# A minibinder against L-threonylcarbamoyladenylate synthase

The target is L-threonylcarbamoyladenylate synthase from Gammaproteobacteria, an enzyme that makes a precursor for tRNA modification. Its site combines hydrophobic strand residues with nearby loops and short helical stretches bearing charged side chains.

Target sequence: MVFGNGLFMVFQNDLITISRIIESGGVVALPTEGVWGLSCHVDNLFAIQRLLDVKKRDLKKGLITLVIDFAHLKSWFARPVLDLAQNESGRPSTWVIPVNDDCPKILTGGGKSVAVRRVKMPYLVQLIRITGPLVSTSANRSGRTECISRWQVMNQLAGLVDHVAKGQTQGYRKPSTIRDMQTGTIIRD

Starting binder, 65 residues: MEIPEKFYKFIKDYDETEIALALDFFRQFLNGELTAEELIEKMKEIGKDSEEFKEELKKIIEEVQ

Co-folded model of the target and the binder:
């Protein structure tokens, strides 16, 4: 990402717009490390239901939560976060973390664990500092191919979401690594 | 009671939240909270409901019993 005076102003105005939409209960498409994601505020049940409707996702399958610090969800966790997860470098893993009843069941799909990713992409870090934790899932309708470009998102989802962010992914083409918080085991690399 | 390697391989292509559910269900089975039949039904809700799916899962279950 390159910053100039005009490009910086467009990027910052888009970030401000997105944060206001999320805080108002909107559903947005955002670039992430690998693919585009659909996101909304973690505390807004109406926004979460709308996100599921846009994607046509079965609510029994749960949703990912994005944070910049695991401590922001510590009231949900049934056990401490491993030092390994706290000190993880490089592309963030998605951690499967046991939770108590304070974690909304819509996020776990009625299970006992939530999938959490501590994002490091600067755009997402800046956004989440403003909004707090976000719900996330891939930005495609269920059964369709994941979106790796903004134009793919516009093609599939324009008119169904409140905003499609400006920007691009970090270009990773492999799915994220998934790890078990109870054991540290890599489930998928 | 540890989750067997074959089960991790069985679910590796699920999405992140489906993997979370699958781990929860399998642990409930290992802890005696679900029967083998109940585990299979719950896994059908998040996985594919095919005869190949059911047969592979049953083999994994038999290995831990």
């Amino acid at each position: 990402m390159v910053f100039g005076n005009g490009l910086f102003m467009v990027f910052q105005n888009d970030l401000i717009t997105i944060s206001r939409i999320i805080e108002s209960g909107g559903v947005v498409a955002l670039p992430t490390e690998g693919v585009w994601g659909l996101s909304c505020h973690v505390d807004n049940l109406f926004a979460i239901q709308r996100l599921l409707d846009v994607k046509k996702r079965d609510l029994k399958k749960g949703l990912i939560t994005l944070v910049i610090d695991f401590a922001h969800l510590k009231s949900w966790f049934a056990r401490p976060v491993l030092d390994l997860a706290q000190n993880e470098s490089g592309r963030p893993s998605t951690w499967v973390i046991p939770v108590n009843d304070d974690c909304p069941k819509i996020l776990t799909g009625g299970g006992k664990s939530v999938a959490v990713r501590r994002v490091k992409m600067p755009y997402l870090v800046q956004l989440i500092r403003i909004t707090g934790p976000l719900v996330s899932t891939s930005a495609n309708r269920s059964g369709r191919t994941e979106c790796i470009s903004r134009w793919q998102v516009m093609n599939q989802l324009a008119g169904l979401v409140d905003h499609v962010a400006k920007g691009q992914t970090q270009g990773y083409r492999k799915p994220s690594t998934i790890r078990d918080m109870q054991t540290g085991t890599i489930i998928r690399d | 009671m540890e989750i067997p390697e074959k089960f991790y391989k069985f679910i590796k292509d699920y999405d992140e939240t489906e993997i979370a559910l699958a781990l929860d269900f399998f642990r409930q089975f290992l802890n005696g909270e679900l029967t083998a039949e109940e585990l299979i039904e719950k896994m059908k809700e998040i996985g594919k409901d095919s005869e190949e799916f059911k047969e592979e899962l049953k083999k994994i279950i038999e290995e831990v019993q």

The binder meets the site mainly through its second helix. Each step makes substitutions in the parent sequence, meaning the best design so far, and is judged against it. All structures and binding effects here are computed estimates that would need experiments to confirm them.

## The target's Lys61 and Ile187 surfaces

Step 1. Does binding get worse or better with L21T?

Prediction: Worse, most likely. The binder's Leu21, in helix 2, rests against target Lys61 and Gly109. Threonine trades those contacts for a hydrogen bond to the backbone of target Thr108, which apparently does not repay the lost nonpolar surface.

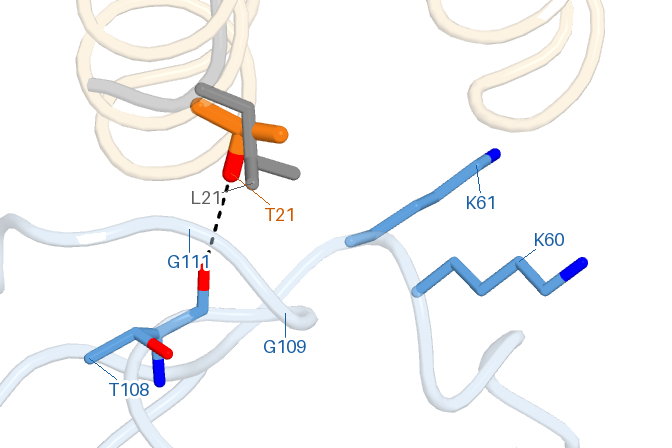
L21T near target Lys61, Thr108 and Gly109, with the old side chain gray, the new one orange and target residues blue. Each close-up shows one of several predicted models, with close polar atoms joined by dashes; only those that persist from model to model count as bonds in the text.

Step 2. Would I19W tighten or loosen the grip on the target?

Prediction: Loosen it. The binder's Ile19, also in helix 2, lies against target Ile178 and Ile187. Tryptophan keeps both and reaches target Arg188, so lost contacts do not explain the result. The large ring may fit this surface less comfortably.

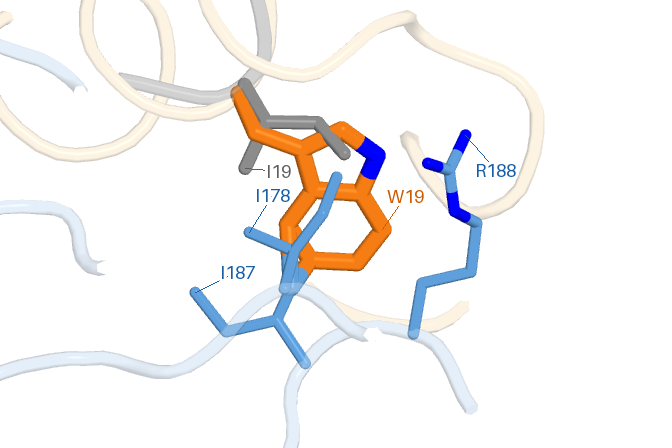
I19W beside target Ile178, Ile187 and Arg188.

Step 3. What is the effect of K12F/I19F on binding?

Prediction: Strongly negative. In helix 1, Lys12 grazes target Ile187 and Arg188, while Phe12 brushes only the arginine. Phe19 makes the same contacts as the tryptophan. Binder Tyr8 loses target Thr185, and binder Glu16 loses its salt bridge to Arg188. A ring at position 19 may again be awkward, but either substitution could be responsible.

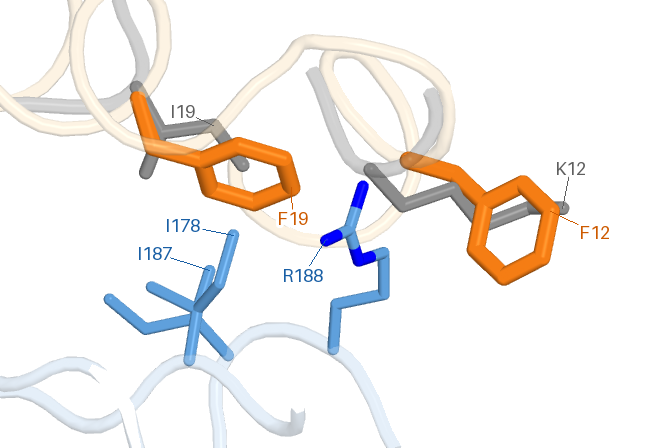
K12F/I19F with target Ile178, Ile187 and Arg188.

## The strand surface at target Val96 and its surroundings

Step 4. Is the A20M variant a stronger or weaker binder than the parent sequence?

Prediction: Stronger, so A20M is carried forward. Ala20, on helix 2, reaches only target Val96. Methionine extends that contact to Thr108, Ser113, Val114 and Ala115, probably filling space that alanine leaves empty. The gain comes even though binder Glu16 loses its bonds to target Arg117 and Ser176.

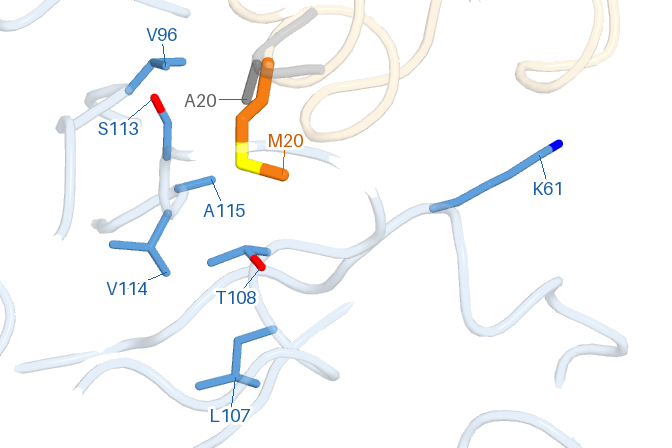
A20M among target Val96, Thr108, Ser113, Val114 and Ala115.

Step 5. Would the E16R variant outcompete the parent sequence for the target?

Prediction: No, plausibly it would lose. Glu16, near the start of helix 2, lies against target Ile64 and Ile178 and forms a salt bridge with Arg188. Arginine keeps the isoleucine contacts, touches target Thr94 and hydrogen-bonds to Ser176. However, it brings positive charge close to target Arg117 and Arg188, and repulsion is the likely cost.

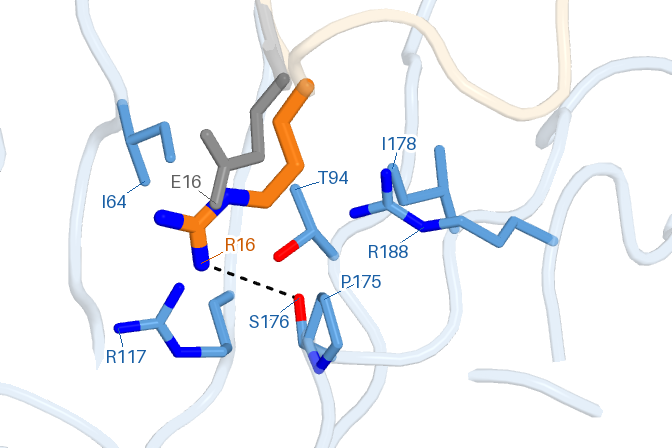
E16R near target Ile64, Arg117, Ser176, Ile178 and Arg188.

Step 6. Does E18Q/M20F weaken or strengthen the association with the target?

Prediction: Weakens it greatly. In the parent sequence, helix 2 residue Glu18 pairs with target Lys61, and Met20 nestles beside target Val96. The variant cannot be placed reliably on the target, so its contacts are unknown. Losing the charge or introducing a rigid ring could each do harm, and this step cannot separate them.

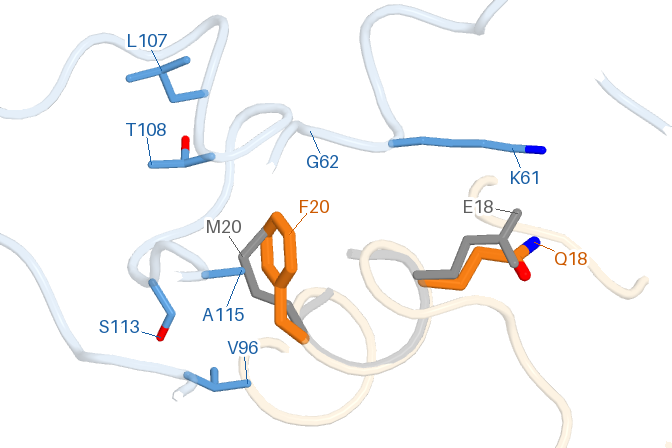
E18Q/M20F with target Lys61, Val96, Thr108 and Ser113.

Step 7. With Met20 now in place, does L21T make binding worse or better?

Prediction: Worse, most likely. Here Leu21 contacts target Lys61 and Gly110, whereas threonine only skims Lys60, Lys61 and Thr108. Binder Glu16 regains its bonds to target Arg117 and Ser176, without rescuing the variant. Threonine again seems too small or too polar to cover the lysine's hydrocarbon stem.

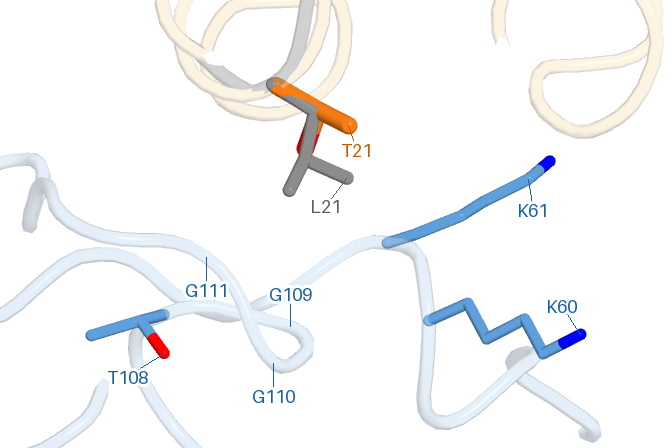
L21T near target Lys60, Lys61, Thr108 and Gly110.

Step 8. Would M20V tighten or loosen the binder's hold?

Prediction: Loosen it considerably. Valine still meets target Val96, Ser113 and Ala115, but gives up methionine's contacts with Thr108 and Val114. Being hydrophobic is apparently not enough: valine is short and branches near the backbone, while methionine can bend into the space.

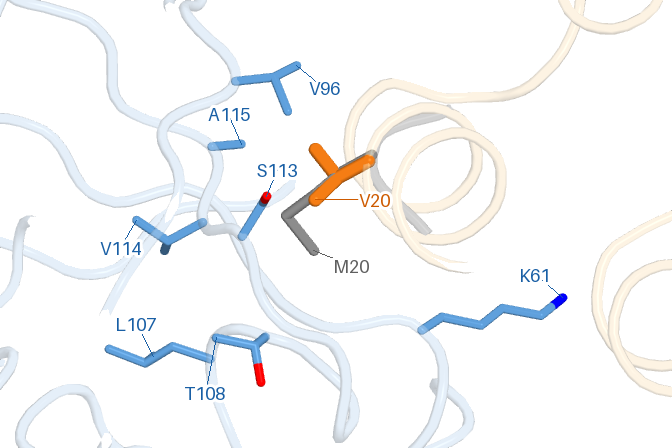
M20V among target Val96, Thr108, Ser113, Val114 and Ala115.

## The rim of the site and the target's Asp180 edge

Step 9. What is the effect of I46V on binding?

Prediction: Neutral, and the parent sequence stays. Ile46, in helix 3, hydrogen-bonds to target Lys61 through its backbone. Valine has only a glancing contact there, which suggests that the bond contributes little.

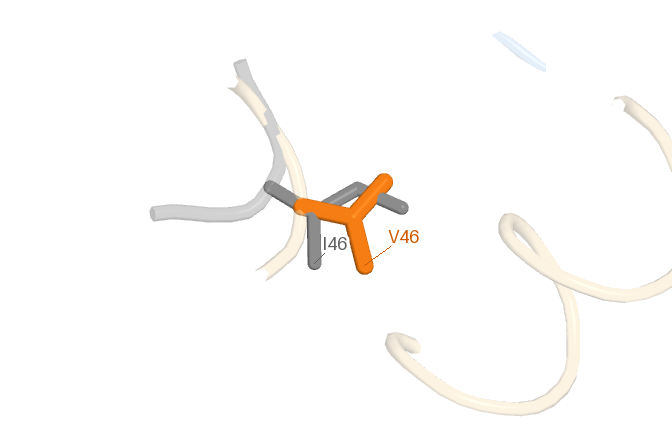
I46V, with no target residue close enough to be drawn.

Step 10. Does F25L make a stronger or weaker binder?

Prediction: Stronger, and F25L joins the parent sequence. Phe25, in helix 2, touches target Gly110, while leucine makes no lasting contact with the target. Elsewhere, binder Tyr8 gains hydrogen bonds to target Asp180 and Thr183, although binder Asp15 and Glu16 lose salt bridges to target Arg57 and Arg188. The local contacts do not explain the gain; the smaller side chain may let the binder settle differently.

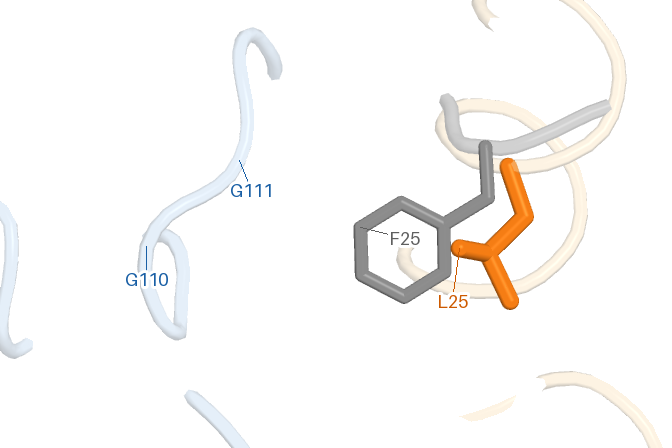
F25L near target Gly110 and Gly111.

Step 11. Would Y14F/R27Y outcompete the parent sequence?

Prediction: Yes, plausibly it would, and both substitutions are kept. In the loop before helix 2, Phe14 preserves the backbone hydrogen bond that Tyr14 makes to target Arg188. On helix 2, Arg27 forms a salt bridge with target Asp180 and touches Gln182. Tyrosine hydrogen-bonds to Asp180 instead and lies against both residues, so it offers a polar tip and a broad face.

Binder Ile11, Thr17 and Ile19 also gain contacts with target Ile187, Ile64 and Arg188, respectively, while binder Lys12 loses its hold on Ile187 and Arg188. Neither substitution can be credited alone.

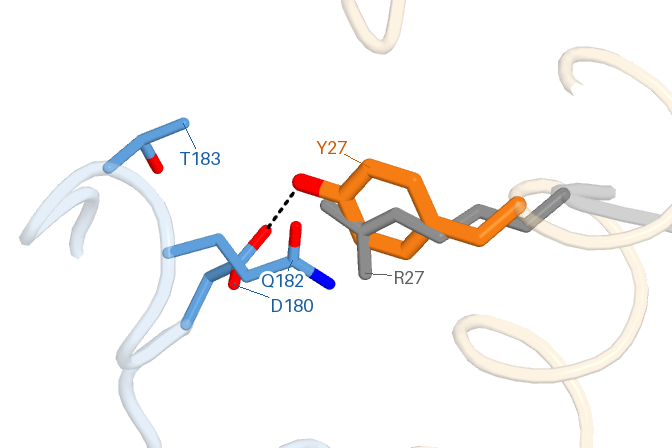
R27Y beside target Asp180, Gln182 and Thr183.

## The helix 2 face and the binder behind it

Step 12. Does E16A weaken or strengthen the association?

Prediction: Does neither, so Glu16 stays. In this parent sequence, glutamate forms a salt bridge with target Arg117, hydrogen-bonds to Ser176 and contacts Ile64 and Ile178. Alanine drops those bonds and only brushes the isoleucines and Arg188. Perhaps the polar bonds just offset the cost of taking glutamate out of water. Together with E16R, this suggests that avoiding positive charge matters more than supplying negative charge.

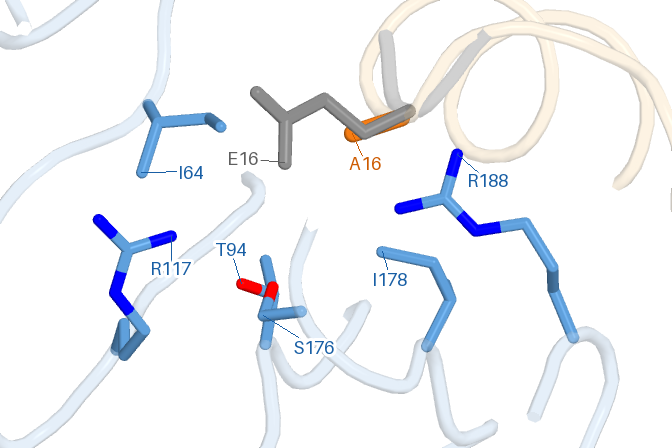
E16A near target Ile64, Arg117, Ser176, Ile178 and Arg188.

Step 13. Does binding get worse or better with F53H?

Prediction: Most likely neither, and the substitution is not kept. Position 53 sits in helix 4, where neither phenylalanine nor histidine makes a persistent contact with the target, consistent with the lack of effect.

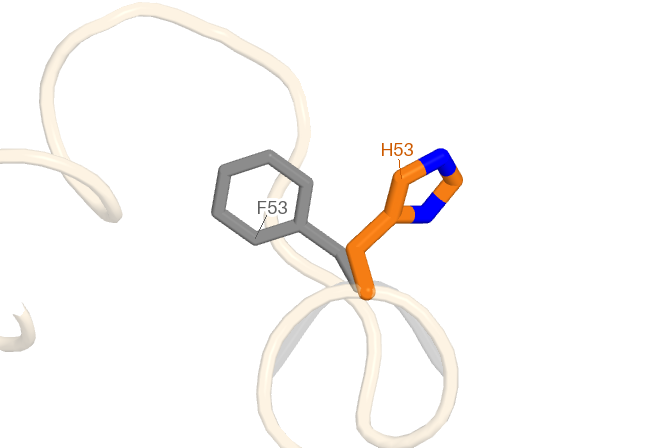
F53H, with no target residue near enough to appear.

Step 14. Would L21I tighten or loosen the grip?

Prediction: Neither, likely, so Leu21 remains. Isoleucine loses leucine's contact with target Gly109 but stays against Lys61. Since threonine fares worse and shares isoleucine's branching near the backbone, nonpolar bulk probably matters more here than exact shape.

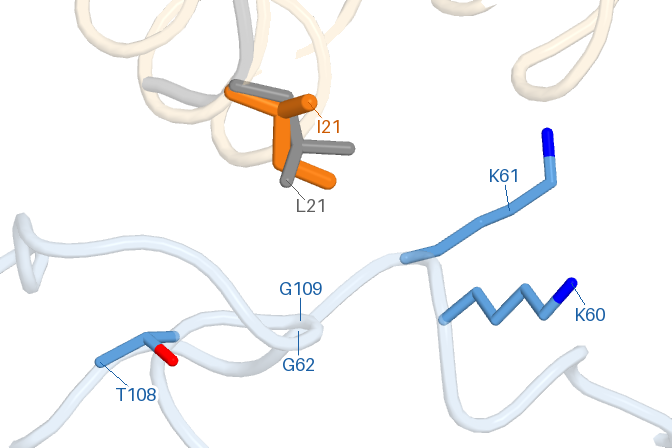
L21I beside target Lys61, Thr108 and Gly109.

Step 15. What is the effect of E18D/Y27D on binding?

Prediction: Strongly negative. Asp18 forms a salt bridge with target Lys61, which Glu18 only grazes in this parent sequence. Asp27 hydrogen-bonds to target Gln182 but gives up the tyrosine's ring contacts and its bond to Asp180. Binder Tyr8 also loses contact with target Asp180 and Thr183. An acid near Asp180 is a plausible culprit, though the two substitutions are not tested separately.

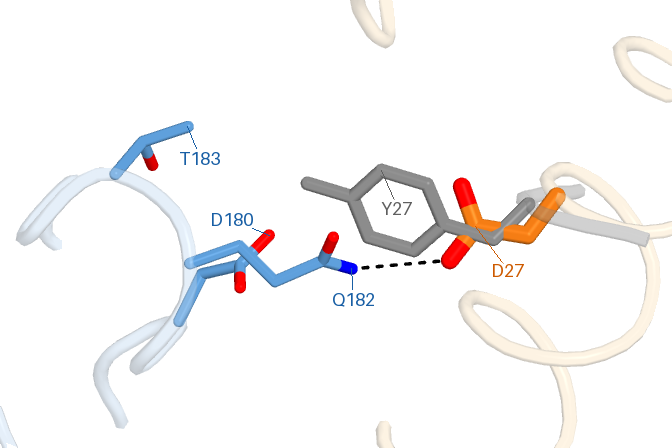
Y27D beside target Asp180, Gln182 and Thr183.

## The whole interface

The best design comes from step 11 and carries Y14F/A20M/F25L/R27Y. It is predicted to bind far better than the starting binder, and its interface is modelled with confidence.

Final sequence: MEIPEKFYKFIKDFDETEIMLALDLFYQFLNGELTAEELIEKMKEIGKDSEEFKEELKKIIEEVQ

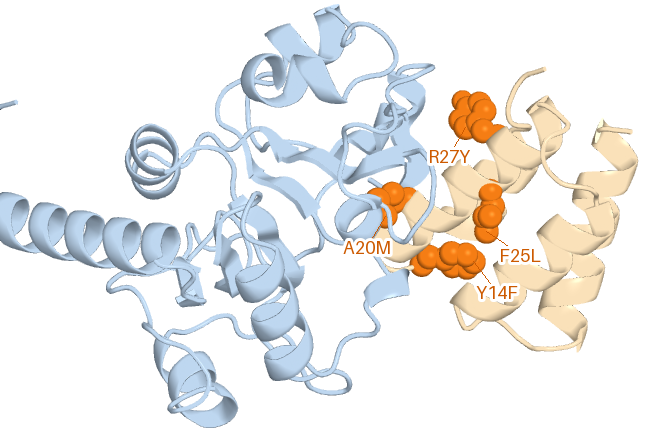
The final complex, with the target pale blue, the binder pale orange and side chains that differ from the start shown as orange spheres.

What does this target want from a binder? The predictions favor a hydrophobic face on helix 2: flexible methionine at position 20 reaching from target Val96 to Thr108 and Val114, isoleucine at 19 against target Ile178 and Ile187, and leucine or isoleucine at 21 against target Lys61. They favor leucine over phenylalanine at 25, and tyrosine at 27 beside target Asp180, at least in combination with Phe14.

Several residues that are never varied also support the modelled interface. Binder Tyr8 hydrogen-bonds to target Asp180 and Thr183, binder Thr17 to target Arg57 and the Lys61 backbone, and binder Asp24 to target Ser113 and the Lys112 backbone. Binder Glu33 pairs with that same Lys112.

The predictions argue against arginine at binder position 16, where glutamate or alanine will do, and against tryptophan at 19, valine at 20 and threonine at 21. Phenylalanine at 19 or 20 and aspartate at 27 are also suspect, although each appears only alongside another substitution.